The binder covered a patch of β-strands and adjoining loops, including the N-terminus, on a replication protein A OB domain-containing protein from Capitella teleta. All structures were computed, and the effect of each substitution was inferred from those predictions rather than measured.

Target sequence: MALITFLILQCFYKKTTVDKVTGMSKEKYVGDVLEKGATRTSMFYVYSMEEGARIAQAAAMTFAVAKNIIRQNRNFCYGPDTKVYLKGMKFTFDQTVVDAFLRPPMCELAAIPSSPRKRVSVRGKVTRVTKVTSTAGGSRQQKIYLQDRSGIAAVLQLWDSQVMPDITVSASLTAYAVVPKGNGAFCLSSTKSMEILMEVEEMVEGIVFAVDDG

Starting 71-residue minibinder: DSGFTMPLDEFLKFVSDMSDPKSFYNYLKEALQGEEGREYIRRAAKKMNPKQKEFMRKVFEKYGPEYLKLL

Here is the predicted structure of the unmutated complex.
């Protein structure tokens, strides 16, 4: 059996889905990976909770190798004979693919409700920050309200280790690698690879036309 | 850069799990071109049991005979 060598692009995360026919909940771990030699990222599904939890402890940008993976088109599935070895051998990968995953294109706030469910980056001024709270299931959560210069507002939902208790209102921020909720909502969710940069507001713009020693 | 970050005990288990010499050589070949990778294999070989060494010998005999000296 061929070995599959891959790069873990962000921590695997648990996902719960409901079977439309039976109504039963199914849990799985989901990862975004880049196979050695590939030009596009792939999904990696793990239905074993024990193995999914173990693999999810691997940090982003961890090299890994697996044997006996099940291929499903361009994606991977953990099968009954699958073994995954973390801290695998480093390999050369296409950095532009990784860069586009970690810093996907900027999306205007106005486009969020109609955006397909894909990774985007957003920018806005912080207008409101909720306190960090816990859900009934123990997850930490926090909302950041953003507004652009056109007055369009959106909500960024932060989870667990990504909550930012020190964030201040009126700061400008850029959030890379967030996911639109879809279904017409002005809502985004953080991802395991989200990066936030707080922007220093620039005060001096009045001499742009002057190319002298200003 | 060797590219190896796996602890030796995990690597030895990985060798024991392999049954396909070609696939394993293709996994190793880039790292074997560097001295750090060759030294890693040399250290691993000192701890290999006879079954692990025999598999590695099959790998190198067919696909990379210049590396037999690491075993």
């Amino acid at each position: 059996m061929a070995l599959i060598t891959f790069l873990i692009l962000q921590c695997f995360y648990k996902k719960t889905t409901v079977d439309k026919v039976t109504g039963m909940s199914k849990e799985k771990y989901v990862g975004d990976v880049l196979e050695k030699g590939a030009t596009r990222t792939s999904m990696f599904y793990v239905y074993s909770m024990e193995e999914g939890a173990r693999i999810a402890q691997a940090a982003a940008m961890t090299f890994a190798v697996a044997k006996n993976i099940i291929r499903q088109n361009r994606n991977f599935c953990y099968g009954p004979d699958t073994k995954v070895y973390l801290k695998g051998m480093k390999f050369t990968f296409d950095q532009t693919v990784v860069d586009a995953f970690l810093r996907p294109p900027m999306c205007e706030l106005a486009a969020i409700p109609s955006s397909p469910r894909k990774r985007v980056s957003v920018r806005g001024k912080v207008t409101r920050v909720t306190k960090v709270t816990s859900t009934a299931g123990g997850s930490r959560q926090q909302k950041i309200y953003l507004q652009d210069r056109s007055g369009i507002a959106a909500v960024l939902q932060l989870w667990d280790s990504q909550v930012m208790p020190d964030i201040t209102v009126s700061a400008s921020l850029t959030a890379y690698a967030v996911v639109p909720k879809g279904n017409g909502a002005f809502c985004l969710s953080s991802t395991k690879s989200m990066e936030i940069l707080m922007e220093v507001e620039e005060m001096v713009e009045g001499i742009v036309f002057a190319v002298d020693d200003g | 850069d060797s590219g190896f970050t796996m602890p030796l005990d995990e690597f030895l288990k990985f060798v024991s799990d392999m049954s396909d010499p070609k696939s394993f050589y293709n996994y190793l070949k880039e790292a074997l071109q560097g001295e750090e990778g060759r030294e890693y294999i040399r250290r691993a070989a000192k701890k290999m049991n006879p079954k692990q060494k025999e598999f590695m010998r099959k790998v190198f005999e067919k696909y990379g005979p210049e590396y037999l000296k690491l075993l």

Substitutions are numbered along the binder. Each design was compared with the template, the best sequence up to that point.

Design 1 changed S to Q at position 23 and Q to S at position 33, both in helix 2. S23 had hydrogen-bonded to the backbone of target L3, while Q33 had no stable contact. Per the model, the pair probably boosted affinity, and it became the template. Q23 hydrogen-bonded to the target's M1 backbone and packed against its A2 and L3. Since S33 made no lasting contact, glutamine's longer reach was the likelier cause.

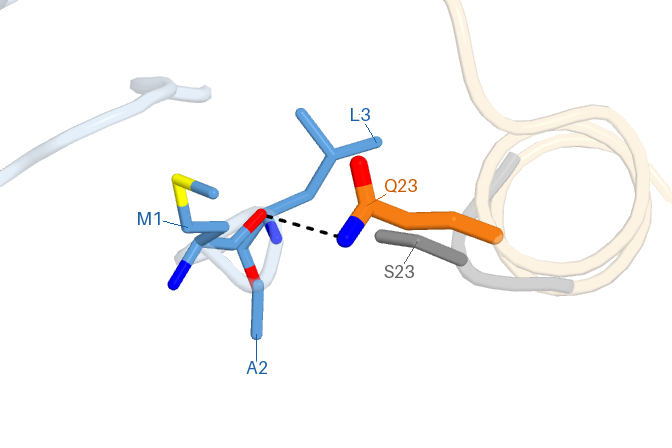
S to Q at position 23 beside target M1, A2 and L3, with the old side chain gray, the new one orange and target residues blue. Throughout, dashed lines are the polar contacts of just the one model drawn; the discussion ignores those that don't recur across predictions.

Design 2 changed M to V at position 18, a loop residue resting on target L3, and Q to R at position 23, which gripped the target's N-terminus. Predicted binding was sharply reduced. No reliable pose emerged, so neither substitution could be singled out.

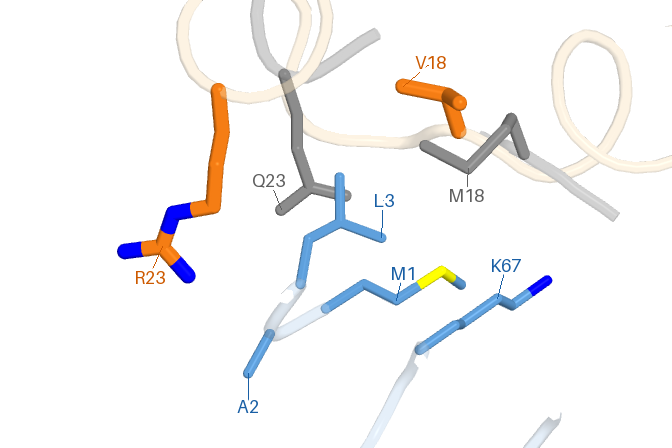
Substitutions to V18 and R23 near target M1, A2, L3 and K67.

Design 3 changed M to W at position 18, over target L3, and Y to H at position 27. Y27, in helix 2, had packed against target L3, V65 and M89 and hydrogen-bonded to the M89 backbone. The variant behaved as a severely compromised binder in the model. Its placement was uncertain; tryptophan may have been too bulky, or histidine too short.

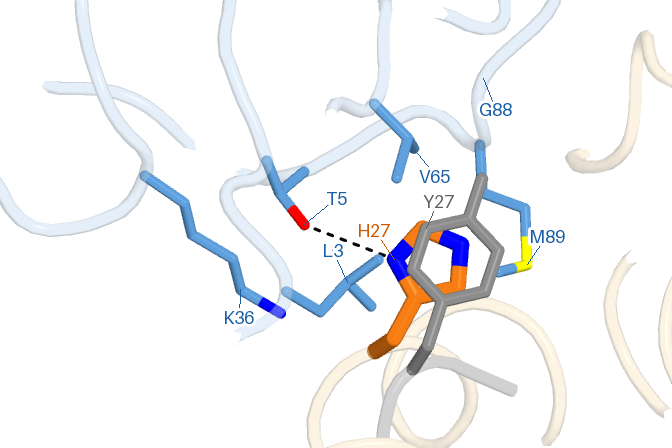
Y to H at position 27 among target L3, V65 and M89.

Design 4 changed only Y to F at position 27, removing the hydroxyl that bonded to the target's M89 backbone. With F27 installed, the binder was predicted to be far inferior. The model could not settle on a pose although the ring remained, suggesting that the hydrogen bond anchored the interface.

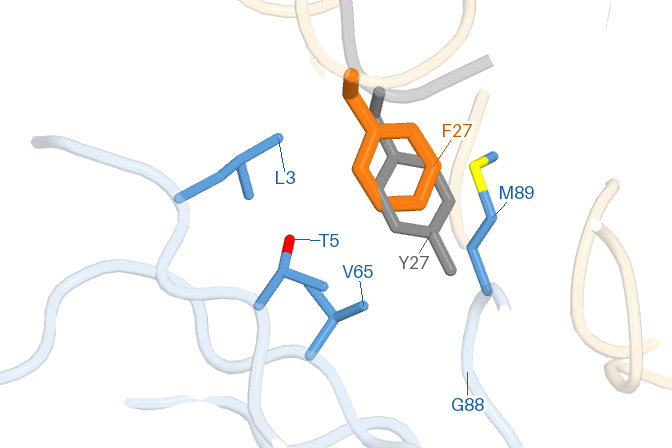
Y to F at position 27 among target L3, V65 and M89.

Design 5 changed A to L at position 31, a helix 2 residue lying against target M89. This probably left the binder binding more tightly, as modelled, and was carried forward. L31 still touched M89, plausibly covering more of its hydrophobic side chain. Binder F4 and E10 gained contacts with target G88 and L86, respectively, while binder D17 lost its salt bridge to target K83.

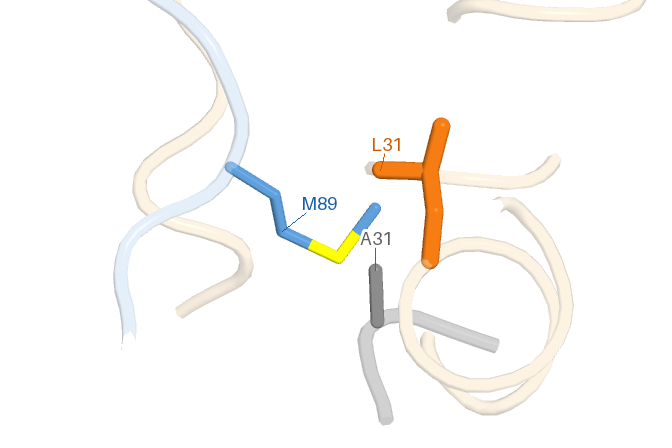
A to L at position 31 beside target M89.

Design 6 changed P to S at position 7, M to Q at position 18 and L back to A at position 31. The old residues had grazed target K87, packed on target L3 and packed on target M89, respectively. Per the model, the combination probably raised affinity, and it became the template. Q18 and A31 kept their partners, and S7 had none. Binder D1 gained a salt bridge to target K90, and binder T5 engaged target K87, whose backbone bond to binder M6 was lost. Removing proline may have let the binder's N-terminal loop resettle, but no substitution was isolated.

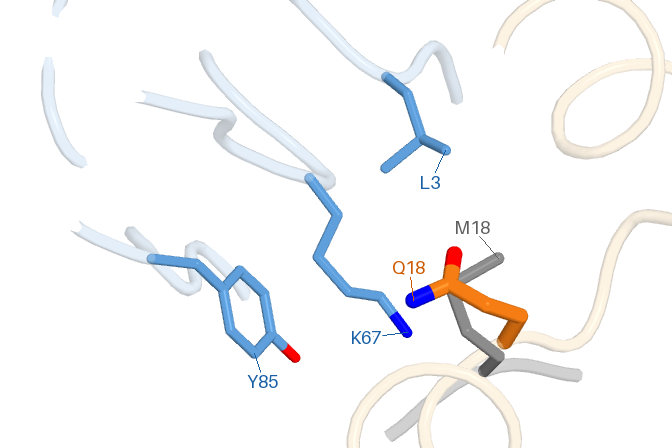
M to Q at position 18 near target L3, K67 and Y85.

Design 7 changed E to D at position 10, a helix 1 residue salt-bridged to target K87, and Q to V at position 18, over target L3. Binding was greatly reduced, according to the prediction. No dependable pose remained. Aspartate may have fallen short of the lysine, though V18 was also shared with design 2.

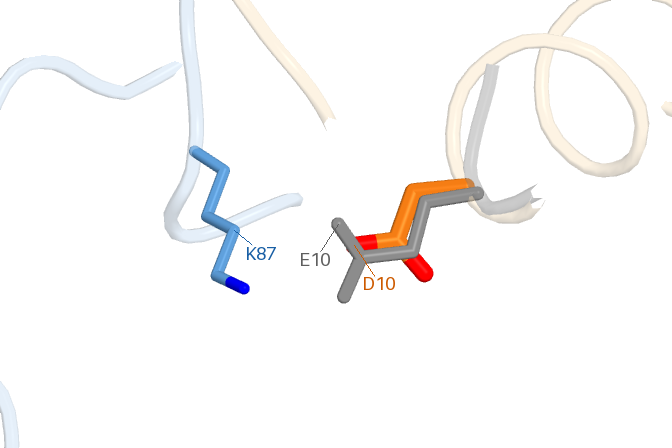
E to D at position 10 beside target K87, overlaid on the earlier design's pose.

Design 8 changed D to S at position 1, L to V at position 28 and E to K at position 30. D1 and E30 had formed salt bridges with target K90 and K36, while L28 had brushed target M89. The variant behaved as a much weaker binder in the model. V28 still brushed M89, but both salt bridges vanished, and K30 may have been repelled by the target's lysine.

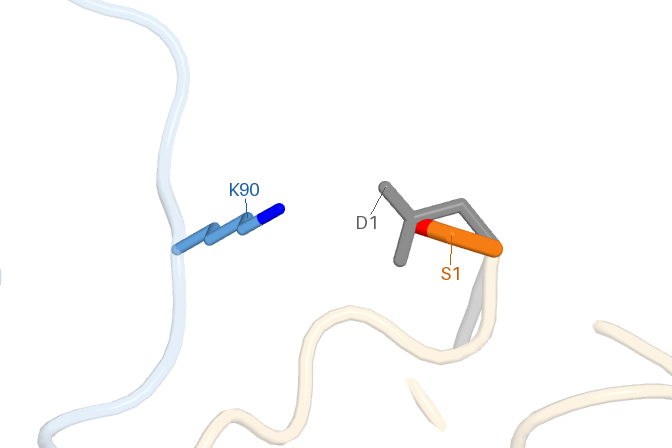
D to S at position 1 beside target K90.

Design 9 changed G to F at position 3, T to D at position 5 and Q to F at position 18. G3 had paired backbones with target K90, T5 had hydrogen-bonded to the backbones of target K87 and G88, and Q18 had touched target L3. With these installed, the binder was expected to prove far inferior. Its pose was unresolved. Aspartate cannot replace threonine as a hydrogen-bond donor, and either phenylalanine might have crowded the interface.

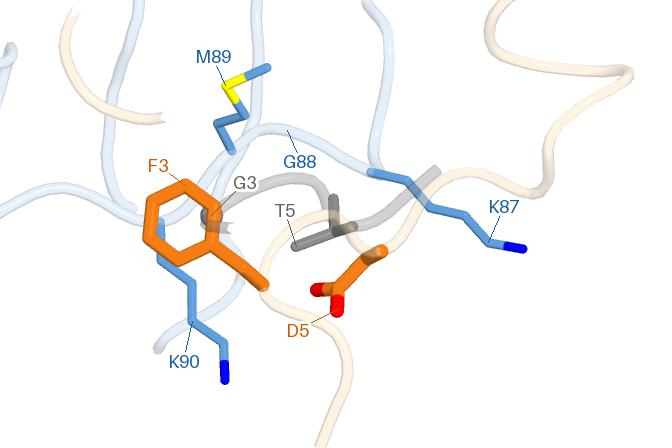
Substitutions to F3 and D5 along target K87 to K90.

Design 10 changed D to E at position 17, F to N at position 24 and E to D at position 30. D17, in helix 1, had engaged target K67, K83 and Y85; F24 had skimmed target L3; and E30 had paired with target K36. The modelled binder probably bound about as tightly, and the template was kept. Both acids retained their salt bridges, suggesting that flexible lysines accommodated either length. Q18 gained a hydrogen bond to target Y85, while binder F14 lost packing on target L3 and V65.

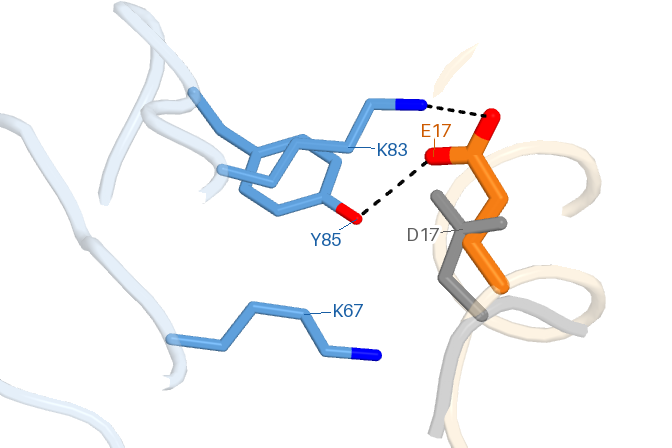
D to E at position 17 near target K67, K83 and Y85.

Design 11 changed D to N at position 1, M to R at position 6 and Y to R at position 27. D1 had paired with target K90, M6 had lain on target Y85 and K87, and Y27 had bonded to target M89. Per the model, these probably lowered affinity drastically. No credible pose was found. Losing tyrosine might have sufficed, and added positive charge likely suited this lysine-rich surface poorly.

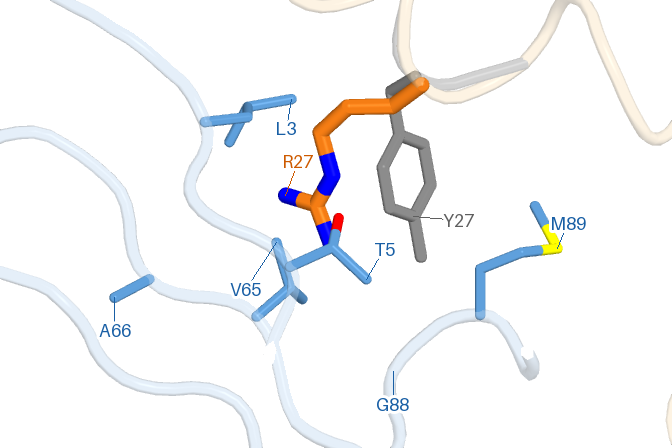
Y to R at position 27 near target L3, V65 and M89, overlaid on the earlier design's pose.

Design 12 changed Q to V at position 23, which had bonded to the target's M1 backbone, and E to Y at position 30, the partner of target K36. Predicted binding was reduced. V23 packed against target M1, A2 and L3 but could not form the hydrogen bond, and Y30 found no steady partner. Binder Y27 also lost its bond to target M89, so packing apparently did not compensate for the missing polar contacts.

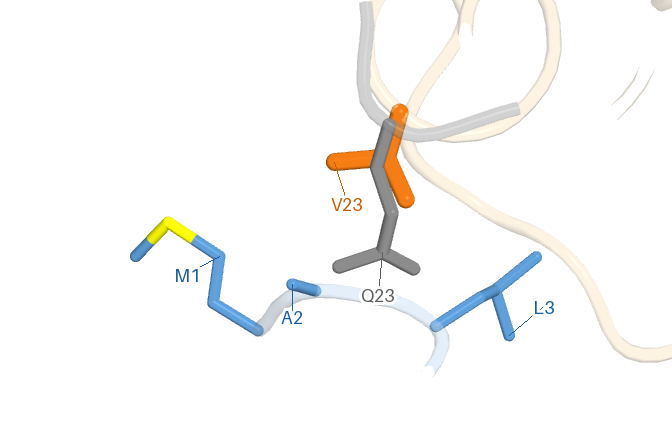
Q to V at position 23 beside target M1, A2 and L3.

Design 13 changed T to V at position 5, Q to F at position 18 and R to K at position 38. T5 had bonded to target K87 and G88, Q18 had rested on target L3, and R38, in helix 3, had no stable contact. The variant behaved as a badly compromised binder in the model. It could not be placed reliably. Valine mimics threonine's shape without its hydroxyl, but F18 could equally have been responsible.

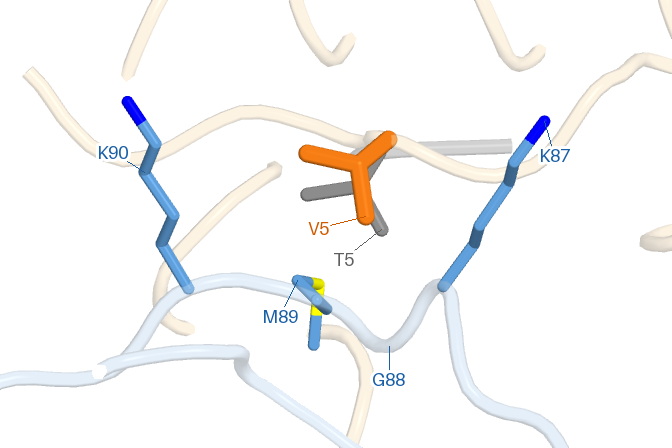
T to V at position 5 along target K87 to K90.

Design 14 changed only Q to E at position 18, over target L3. With E18 installed, the binder was predicted to be far weaker. E18 left L3 and only grazed target M1 and K67, while Q23 shifted its hydrogen bond from target M1 to L3. Since the two side chains are similar in size, charge beside a hydrophobic residue was the probable problem.

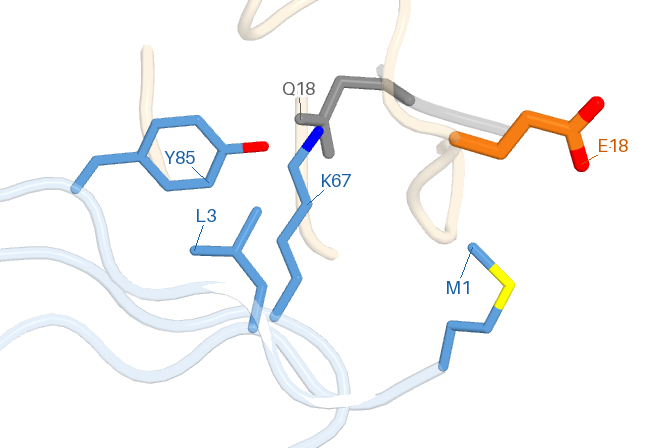
Q to E at position 18 near target M1, L3, K67 and Y85.

Design 15 changed D to N at position 1, the partner of target K90, and F to L at position 14, a helix 1 residue packed against target L3, V65 and Y85. The pair probably left the binder binding much less tightly, as computed. The pose was indeterminate; leucine may have underfilled the hydrophobic patch, and asparagine could not form a salt bridge.

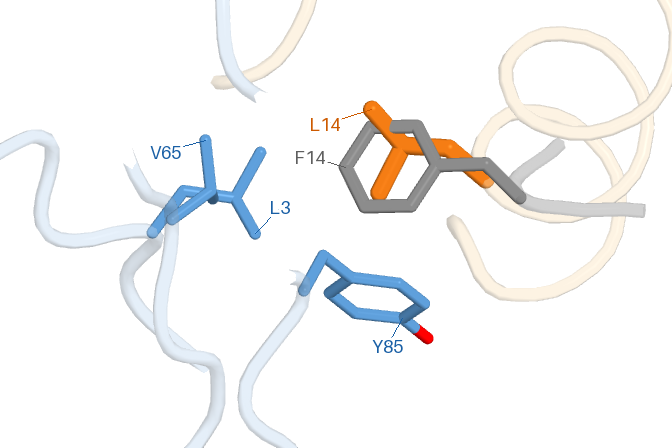
F to L at position 14 among target L3, V65 and Y85.

Design 16 changed T to Y at position 5, which had bonded to target K87 and G88, and D to F at position 17, which had engaged target K67, K83 and Y85. Per the model, affinity probably fell steeply. No trustworthy pose resulted, perhaps because bulky rings replaced two compact polar anchors.

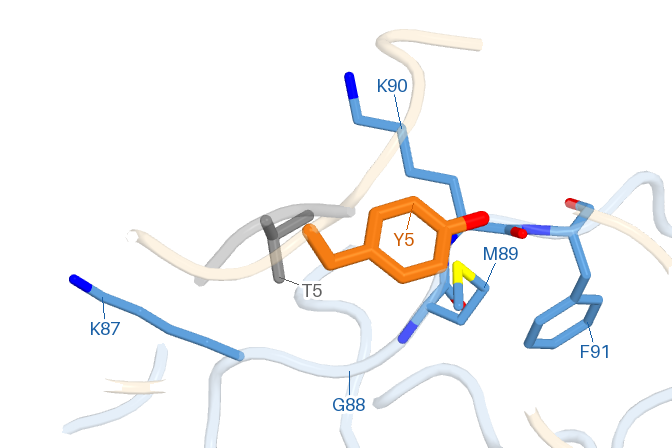
T to Y at position 5 along target K87 to F91, overlaid on the earlier design's pose.

Design 17 changed T to G at position 5, against target K87, G88 and K90, and M to F at position 6, against target Y85 and K87. Predicted binding was greatly reduced. F6 kept methionine's partners, but G5 made only glancing contact, and binder G3 and Y27 lost their hydrogen bonds to the target. Glycine may have loosened the binder's loop.

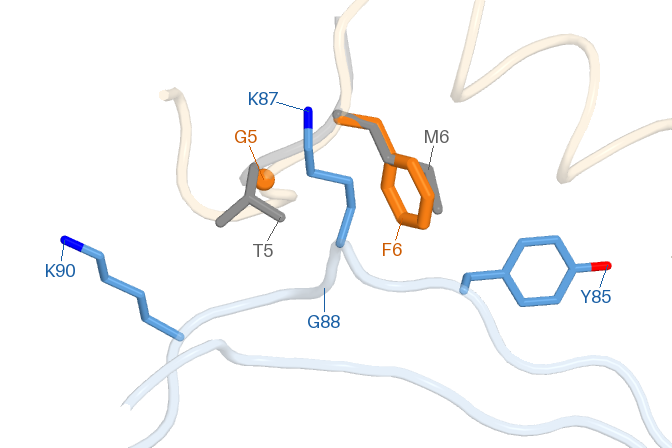
Substitutions to G5 and F6 near target Y85, K87, G88 and K90.

Design 18 changed D to K at position 1, opposite target K90, and Y to S at position 27, against target L3, V65 and M89. The variant behaved as a far poorer binder in the model. No convincing pose survived. Serine presumably lacked tyrosine's reach and packing surface, while K1 would face a like charge.

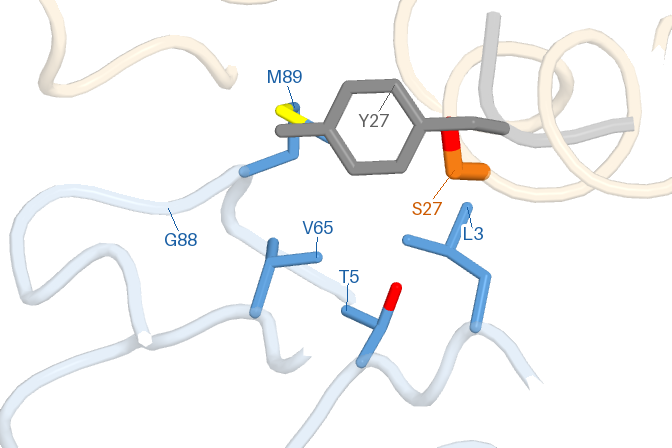
Y to S at position 27 near target L3, V65 and M89.

Design 6 was the best overall, with a confidently modelled interface and far better predicted binding than the start. It carried S7, Q18, Q23 and S33.

Final sequence: DSGFTMSLDEFLKFVSDQSDPKQFYNYLKEALSGEEGREYIRRAAKKMNPKQKEFMRKVFEKYGPEYLKLL

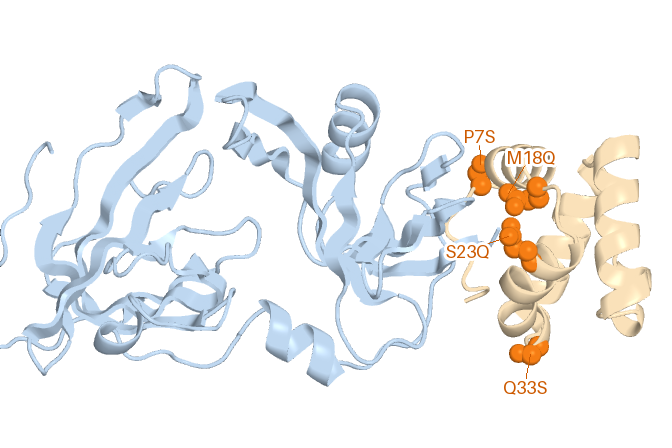
The final complex, with the target pale blue, the binder pale orange and side chains differing from the start as orange spheres.

The predictions favored covering the target's L3, V65, Y85 and M89 with binder F14 and Y27, and hydrogen-bonding to exposed target backbone through binder G3, T5, Q23 and Y27. The clearest requirements, each resting on a single substitution, were tyrosine's hydroxyl at position 27 and avoidance of negative charge at position 18, where flexible, neutral glutamine or methionine fitted. Position 31 accepted alanine or leucine.

Around that core, the predictions favored acids at binder positions 1, 10, 17 and 30, facing target K90, K87, K83 and K36, with either acid tolerated at 17 and 30. On the weaker evidence of combined substitutions, they disfavored removing those charges, adding positive ones, replacing T5, shrinking F14, or placing β-branched or aromatic residues at position 18.